Interviewer: An arginine on a strand of bacterial co-chaperonin GroES meets three acidic side chains of a 64-residue minibinder.

The target sequence is: MKIRPLDDRVVVEPSEPEEKTAGGIVLPDTAREKPLHGKVIAAGPGKLLEKSGERGKMSVKVGDTVIYGKYSGTEVELEGEKYVILRESDILAIQE

The starting binder is: MSYIERYQKKMEQMSDEELYEFADEAMDEFEEMLKNGEVSQEDFLEMLEFLTEKQDKLDKRRNS

Here is the predicted structure of the unmutated complex.
């Protein structure tokens, strides 16, 4: 699959797919956002730096496992698989 | 008129610097529209490909 995010965006495949509840609203514990894990499948070239005109270095690379907030980013579906497009700033941590 | 045709028309009057900013803003807008159900997955991905190709051309011109 070929997807190339713009600038400092990153495409992540969630490691645990968003679990739906049977019945829709059964899950009670919204006690704050539980972070999600996902694998980076594509990363943009970096944000264009206003002063230099160069692109900033991306902190993540394809293959990294990252931690991000449950409601961060934008869900997109590619070939029946769900992915999330995040800004680099939405990434809380990188698991090595 | 398709989203791409509308955006291309707007972009004809922009400098390279404006095009970089516009593409970033347009991508944010389409992400929001996808969340709100205003565009389909297909339209979103088409715009992404369009904007990515434009950025590639701008980058090549800047680096040549």
């Amino acid at each position: 699959m070929k997807i190339r995010p713009l600038d400092d965006r990153v495409v992540v495949e969630p490691s645990e797919p968003e679990e739906k509840t049977a019945g829709g609203i059964v899950l009670p514990d919204t006690a704050r956002e539980k972070p999600l894990h996902g694998k980076v499948i594509a990363a943009g070239p970096g944000k264009l730096l206003e002063k230099s005109g160069e692109r900033g270095k991306m902190s993540v690379k394809v293959g990294d496992t990252v931690i991000y907030g449950k409601y961060s980013g934008t869900e997109v579906e590619l070939e029946g698989e769900k992915y999330v497009i995040l800004r680099e700033s939405d990434i809380l941590a990188i698991q090595e | 008129m398709s989203y791409i045709e509308r955006y291309q028309k707007k972009m004809e009057q922009m400098s390279d610097e404006e095009l970089y900013e516009f593409a970033d803003e347009a991508m944010d807008e389409f992400e929001e529209m996808l969340k709100n159900g205003e565009v389909s997955q297909e339209d979103f991905l088409e715009m992404l490909e369009f904007l990515t190709e434009k950025q590639d051309k701008l980058d090549k011109r800047r680096n040549s």

How do they fit together?

Designer: That arginine is the target's R9, which pairs with D24, D28 and E31 on binder helix 2. Helix 3 covers the target's nonpolar I3, L6, V76, L78 and I85. Every structure here is computed, and whether a substitution strengthens, weakens or maintains binding is calculated, not measured.

Interviewer: The first trial changes binder helix 3: L to Q at position 48, T to A at 52 and E to D at 53. The leucine touches target I3, the threonine R4, and the glutamate nothing consistently.

Designer: The calculation favors this set, making it the current lead. Binder Q48 keeps the I3 contact and hydrogen-bonds to the backbone of target R4, as the threonine did. A52 rests against R4, and D53 forms a salt bridge with it. That added charge pairing may contribute.

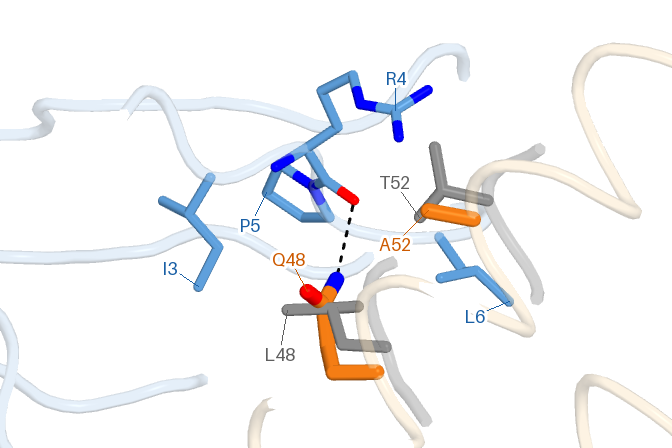
L to Q at 48 and T to A at 52 near target I3 and R4, with old side chains gray, new ones orange and target residues blue. The close-ups each come from a single predicted structure, whose polar contacts are dashed; the discussion ignores those that don't recur across predictions.

Interviewer: Next come Q to N at position 41, Q to V at 48 and Q to E at 55. These glutamines meet the target at V76 and E77, at I3 and R4, and at L6, D7 and R55, respectively.

Designer: The calculation is indifferent, so the current lead stays. Binder N41 holds E77, while V48 loses a backbone bond. E55 pairs with target R55 but approaches negative D7, effects that may cancel.

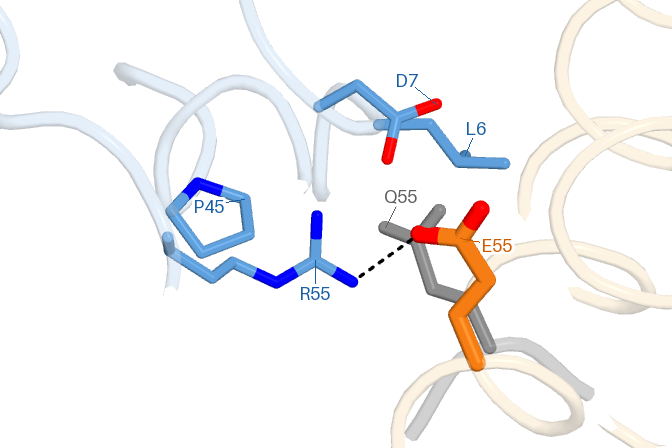
Q to E at 55, with target L6, D7 and R55.

Interviewer: What about Y to R at position 20, E to W at 31 and L to Y at 51? The tyrosine touches target L48, the glutamate R9 and T74, and the leucine L6.

Designer: They are strongly disfavored. No reliable binding arrangement emerges, so there are no new contacts to interpret. Losing a salt bridge to R9 is one possible cause.

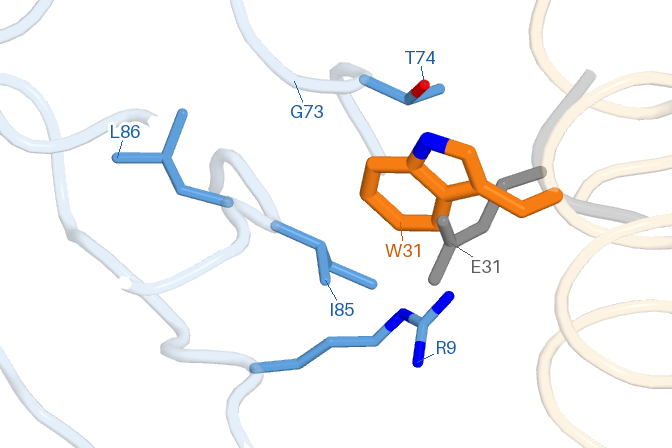
E to W at 31, with target R9 and T74.

Interviewer: Then K to Y at position 35, L to R at 45 and D to Y at 53? The lysine meets target G73 and T74, the leucine V76 and L78, and the aspartate R4.

Designer: The calculation heavily disfavors them and cannot place the binder with confidence. A charge on the nonpolar V76 and L78 patch could be costly, though either tyrosine might also interfere.

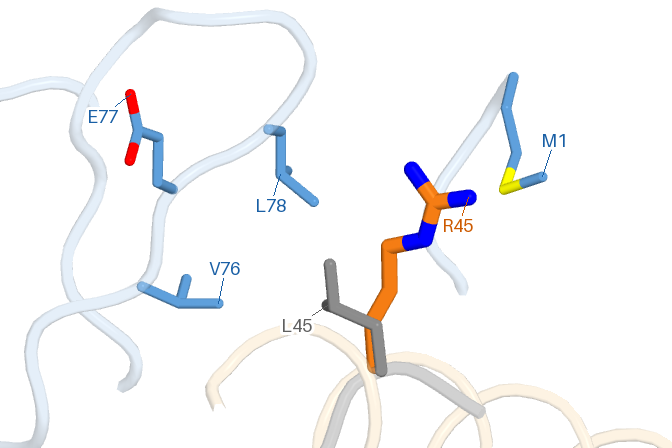
L to R at 45, overlaid on the earlier pose beside target V76 and L78.

Interviewer: Now take L to F at position 45, Q to N at 55 and D to F at 56. The leucine covers target V76 and L78, the glutamine meets L6, D7 and R55, and the aspartate pairs with R4.

Designer: This is neither favored nor disfavored, and is not kept. Binder F45 additionally reaches target I3, but N55 retains only L6, and F56 just grazes R4. Extra packing may offset the lost polar contacts.

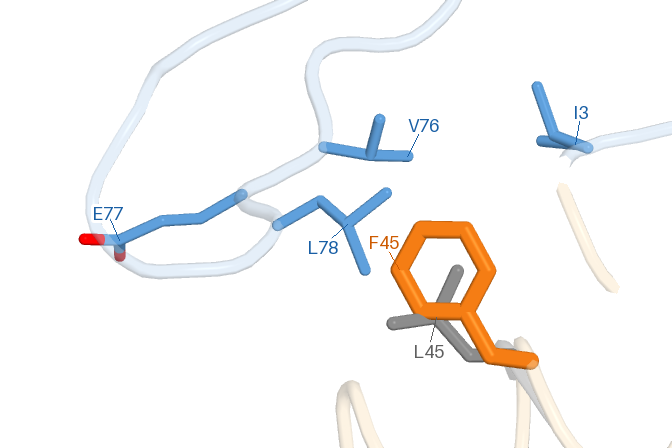
L to F at 45, with target I3, V76 and L78.

Interviewer: And D to N at position 24 with Q to E at 55? The aspartate pairs with target R9 and R87, close to D7, while the glutamine touches L6, D7 and R55.

Designer: The calculation shows no real preference, and the current lead stands. Binder N24 hydrogen-bonds to R9 and R87, and E55 pairs with target R55. One negative charge leaves the neighborhood of D7 as another arrives, perhaps an even trade.

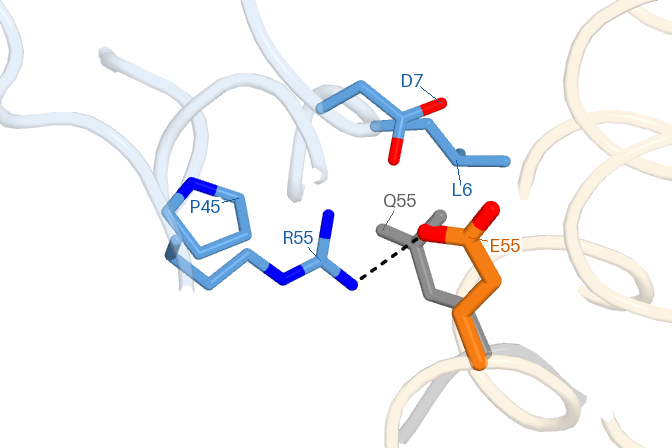
Q to E at 55, beside target D7 and R55.

Interviewer: How about E to Y at position 31 and A to Y at 52? The glutamate meets target R9 and T74, and the alanine R4.

Designer: The pair is sharply disfavored, with no dependable model of the complex. Tyrosine cannot replace the charge facing R9, and a large ring may crowd R4.

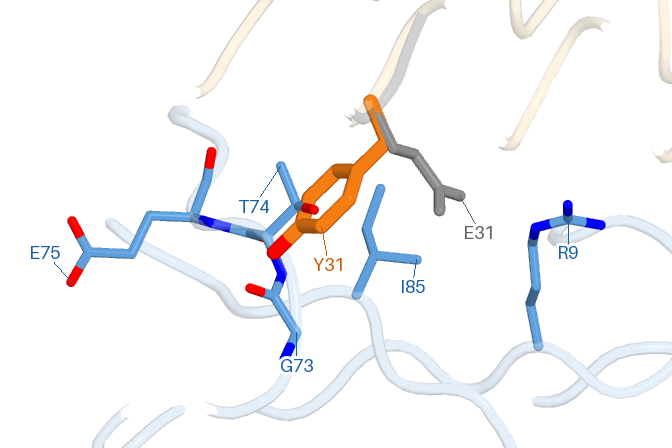
E to Y at 31, overlaid on the earlier pose near target R9 and T74.

Interviewer: Consider E to H at position 31, K to N at 35 and A to F at 52. The glutamate contacts target R9 and T74, the lysine G73 and T74, and the alanine R4.

Designer: The calculation disfavors these by a wide margin, leaving the binder's placement uncertain. Again, a lost acid at 31 and added bulk at 52 are plausible causes that cannot be separated.

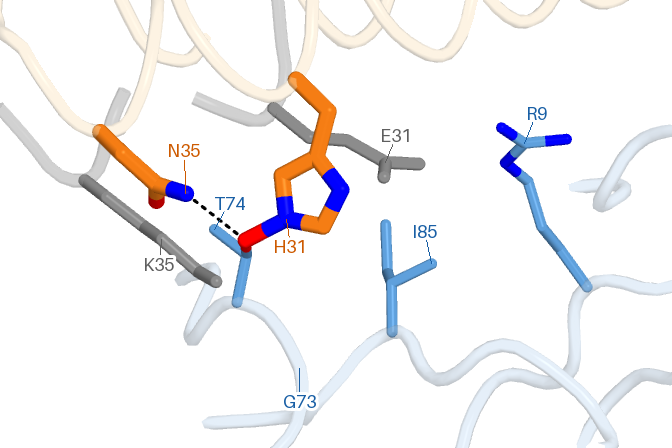
E to H at 31 and K to N at 35, with target R9, G73 and T74.

Interviewer: On helix 2 come E to R at position 17, Y to L at 20, D to N at 24 and E to R at 32. Neither glutamate has a steady partner. The tyrosine touches target L48, and the aspartate R9 and R87.

Designer: This combination is favored and becomes the current lead. Binder R17 bonds to the backbone of target E50, L20 keeps the leucine contact, and R32 has no steady partner. N24 retains both arginines through hydrogen bonds and rests against D7. Less repulsion from the target's acids plausibly helps, but no substitution is isolated.

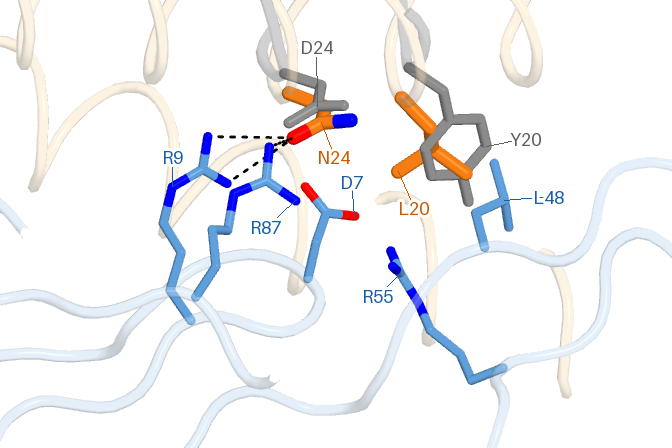
D to N at 24 and Y to L at 20, with target D7, R9, L48 and R87.

Interviewer: What of L to M at position 20, E to K at 21 and E to R at 31? The leucine lies against target L48, which E21 only brushes, while E31 meets R9 and T74.

Designer: They are disfavored by the calculation. Binder M20 still touches L48, and K21 finds no lasting partner. R31 bonds to target G73 and T74, which apparently does not repay the lost salt bridge to R9.

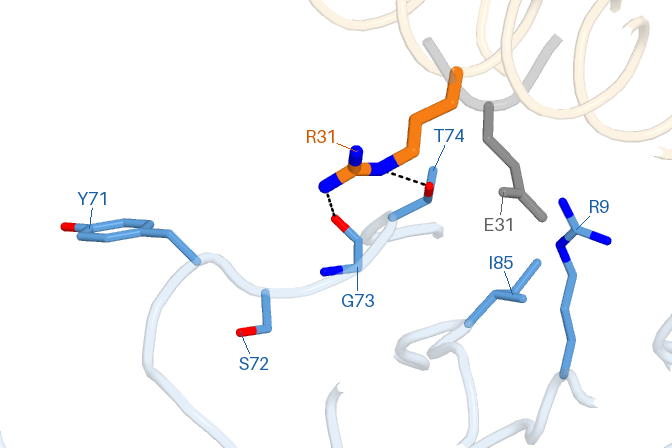
E to R at 31, with target R9, G73 and T74.

Interviewer: Next are Q to N at position 41 and Q to V at 55. The first glutamine meets target V76 and E77, the second L6, P45 and the backbone of D7.

Designer: The calculation favors the pair, and both enter the current lead. Binder N41 keeps the bond to target E77's backbone and nestles against that residue, while V55 touches L6. A compact nonpolar side chain may suit that leucine, though the contacts do not clearly explain the gain.

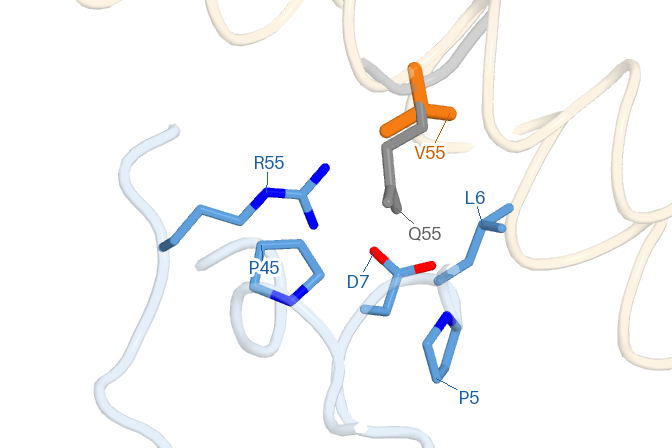
Q to V at 55, with target L6, D7 and P45.

Interviewer: And R to N at position 17, L to K at 34 and D to T at 59? The arginine bonds to target E50, the leucine covers T74 and V76, and the aspartate pairs with R55.

Designer: This set is disfavored. Binder N17 loses E50, and T59 scarcely reaches R55. K34 trades V76 for a bond to the backbone of target E75. The losses probably outweigh the new contacts.

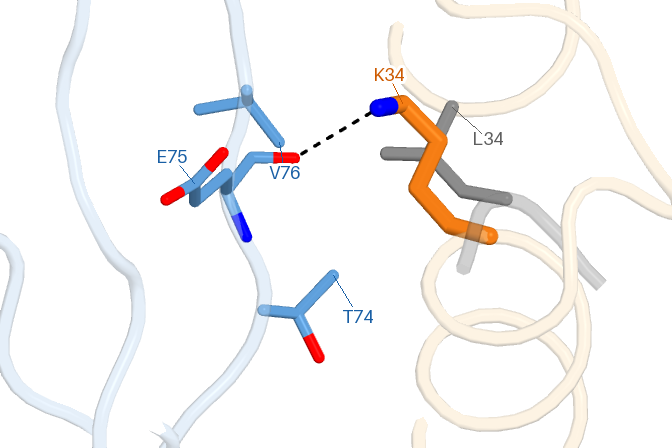
L to K at 34, with target T74, E75 and V76.

Interviewer: Then N to L at position 41, F to Y at 44 and D to W at 53? The asparagine holds target E77, the phenylalanine covers V76 and I85, and the aspartate now only skims R4.

Designer: The calculation strongly disfavors them and yields no trustworthy arrangement. Leucine's side chain cannot hydrogen-bond to E77, and tyrosine may push a hydroxyl into a nonpolar patch.

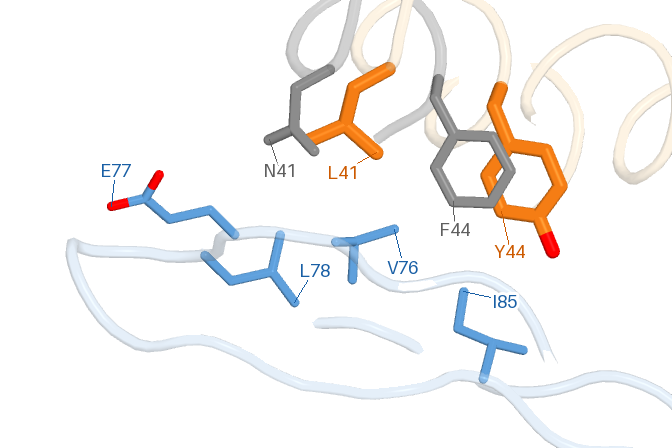
N to L at 41 and F to Y at 44, with target V76, E77 and I85.

Interviewer: Take E to R at position 21, D to E at 56 and S to Q at 64. The glutamate brushes target L48, the aspartate now grazes R4, and the serine, in a loop, has no steady partner.

Designer: These are favored and join the current lead. Binder R21 forms a salt bridge with target E50, and the longer E56 forms one with R4, while Q64 stays free. The two charge pairs are the likely reason.

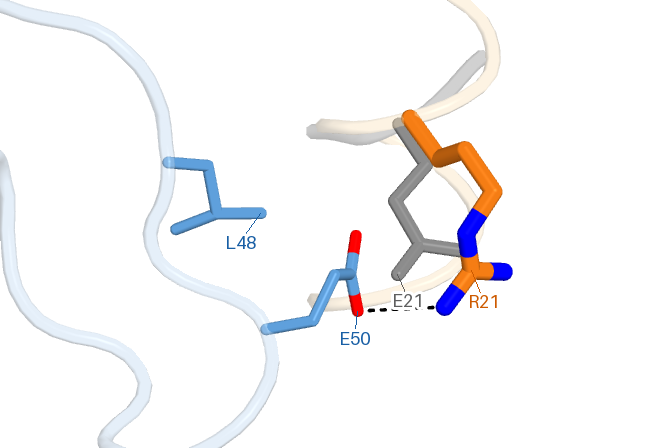
E to R at 21, with target L48 and E50.

Interviewer: What about N to W at position 24, N to R at 41 and F to I at 44? N24 meets target D7, R9 and R87, N41 holds E77, and F44 covers V76 and I85.

Designer: They are heavily disfavored, and the complex cannot be modelled reliably. Larger side chains may not fit where the asparagines sit, and isoleucine may cover the nonpolar patch poorly.

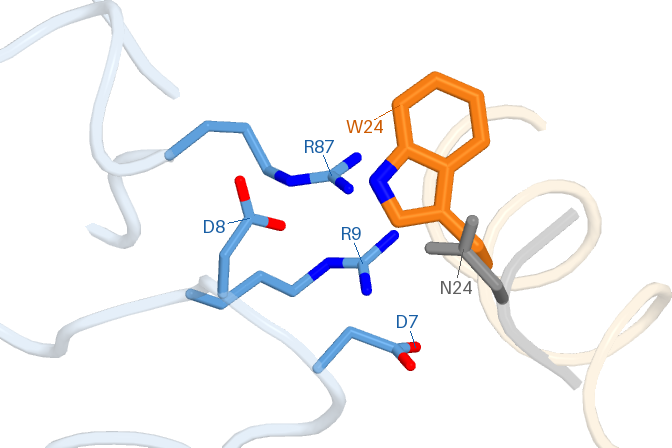
N to W at 24, overlaid on the earlier pose near target D7, R9 and R87.

Interviewer: Now R to K at position 17, L to E at 20, N to A at 41 and R to A at 62. In order, the old residues contact target E50, L48, E77 and G53.

Designer: The calculation greatly disfavors this set. Binder E20 still touches L48 and pairs with target R55, but K17, A41 and A62 all give up hydrogen bonds to the target's backbone, which probably costs more.

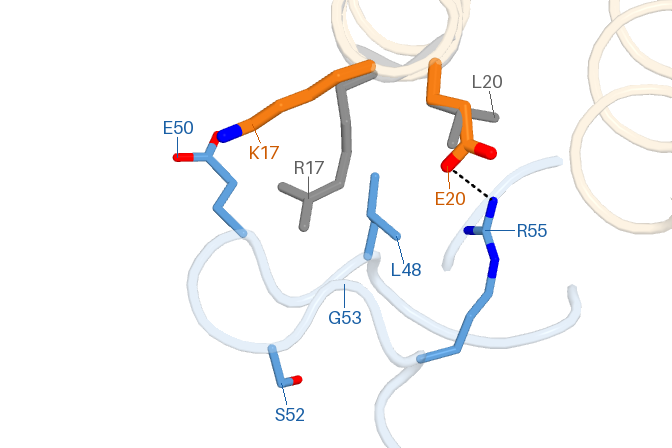
L to E at 20 and R to K at 17, with target L48, E50 and R55.

Interviewer: Which design comes out best overall?

Designer: The one from the trial introducing R21, E56 and Q64. It is strongly favored over the start, with a confidently predicted interface.

Its sequence is: MSYIERYQKKMEQMSDRELLRFANEAMDEFERMLKNGEVSNEDFLEMQEFLADKVEKLDKRRNQ

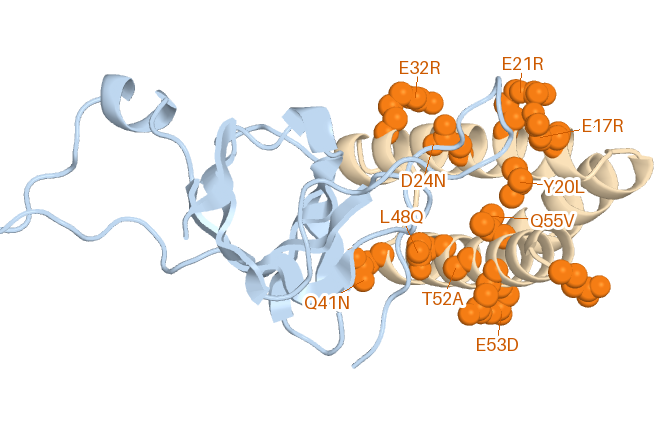
The final complex, with the target pale blue, the binder pale orange and side chains that differ from the start as orange spheres.

Interviewer: So what does this target want from a binder?

Designer: The predictions favor matched charges: binder acids at 28 and 31 for target R9, at 56 for R4 and at 59 for R55, with arginines at 17 and 21 near E50. They favor neutral amides at 24, between target D7 and the arginines, and at 41 and 48, for bonds to the target's backbone. Nonpolar binder residues suit 20 against target L48, 27 and 55 against L6, and 34, 44 and 45 around V76.

Since the substitutions come in groups, the cautions are inferences: avoid losing the acid at 31, putting a ring at 52, charging 45, or giving up the amide at 41 or the phenylalanine at 44.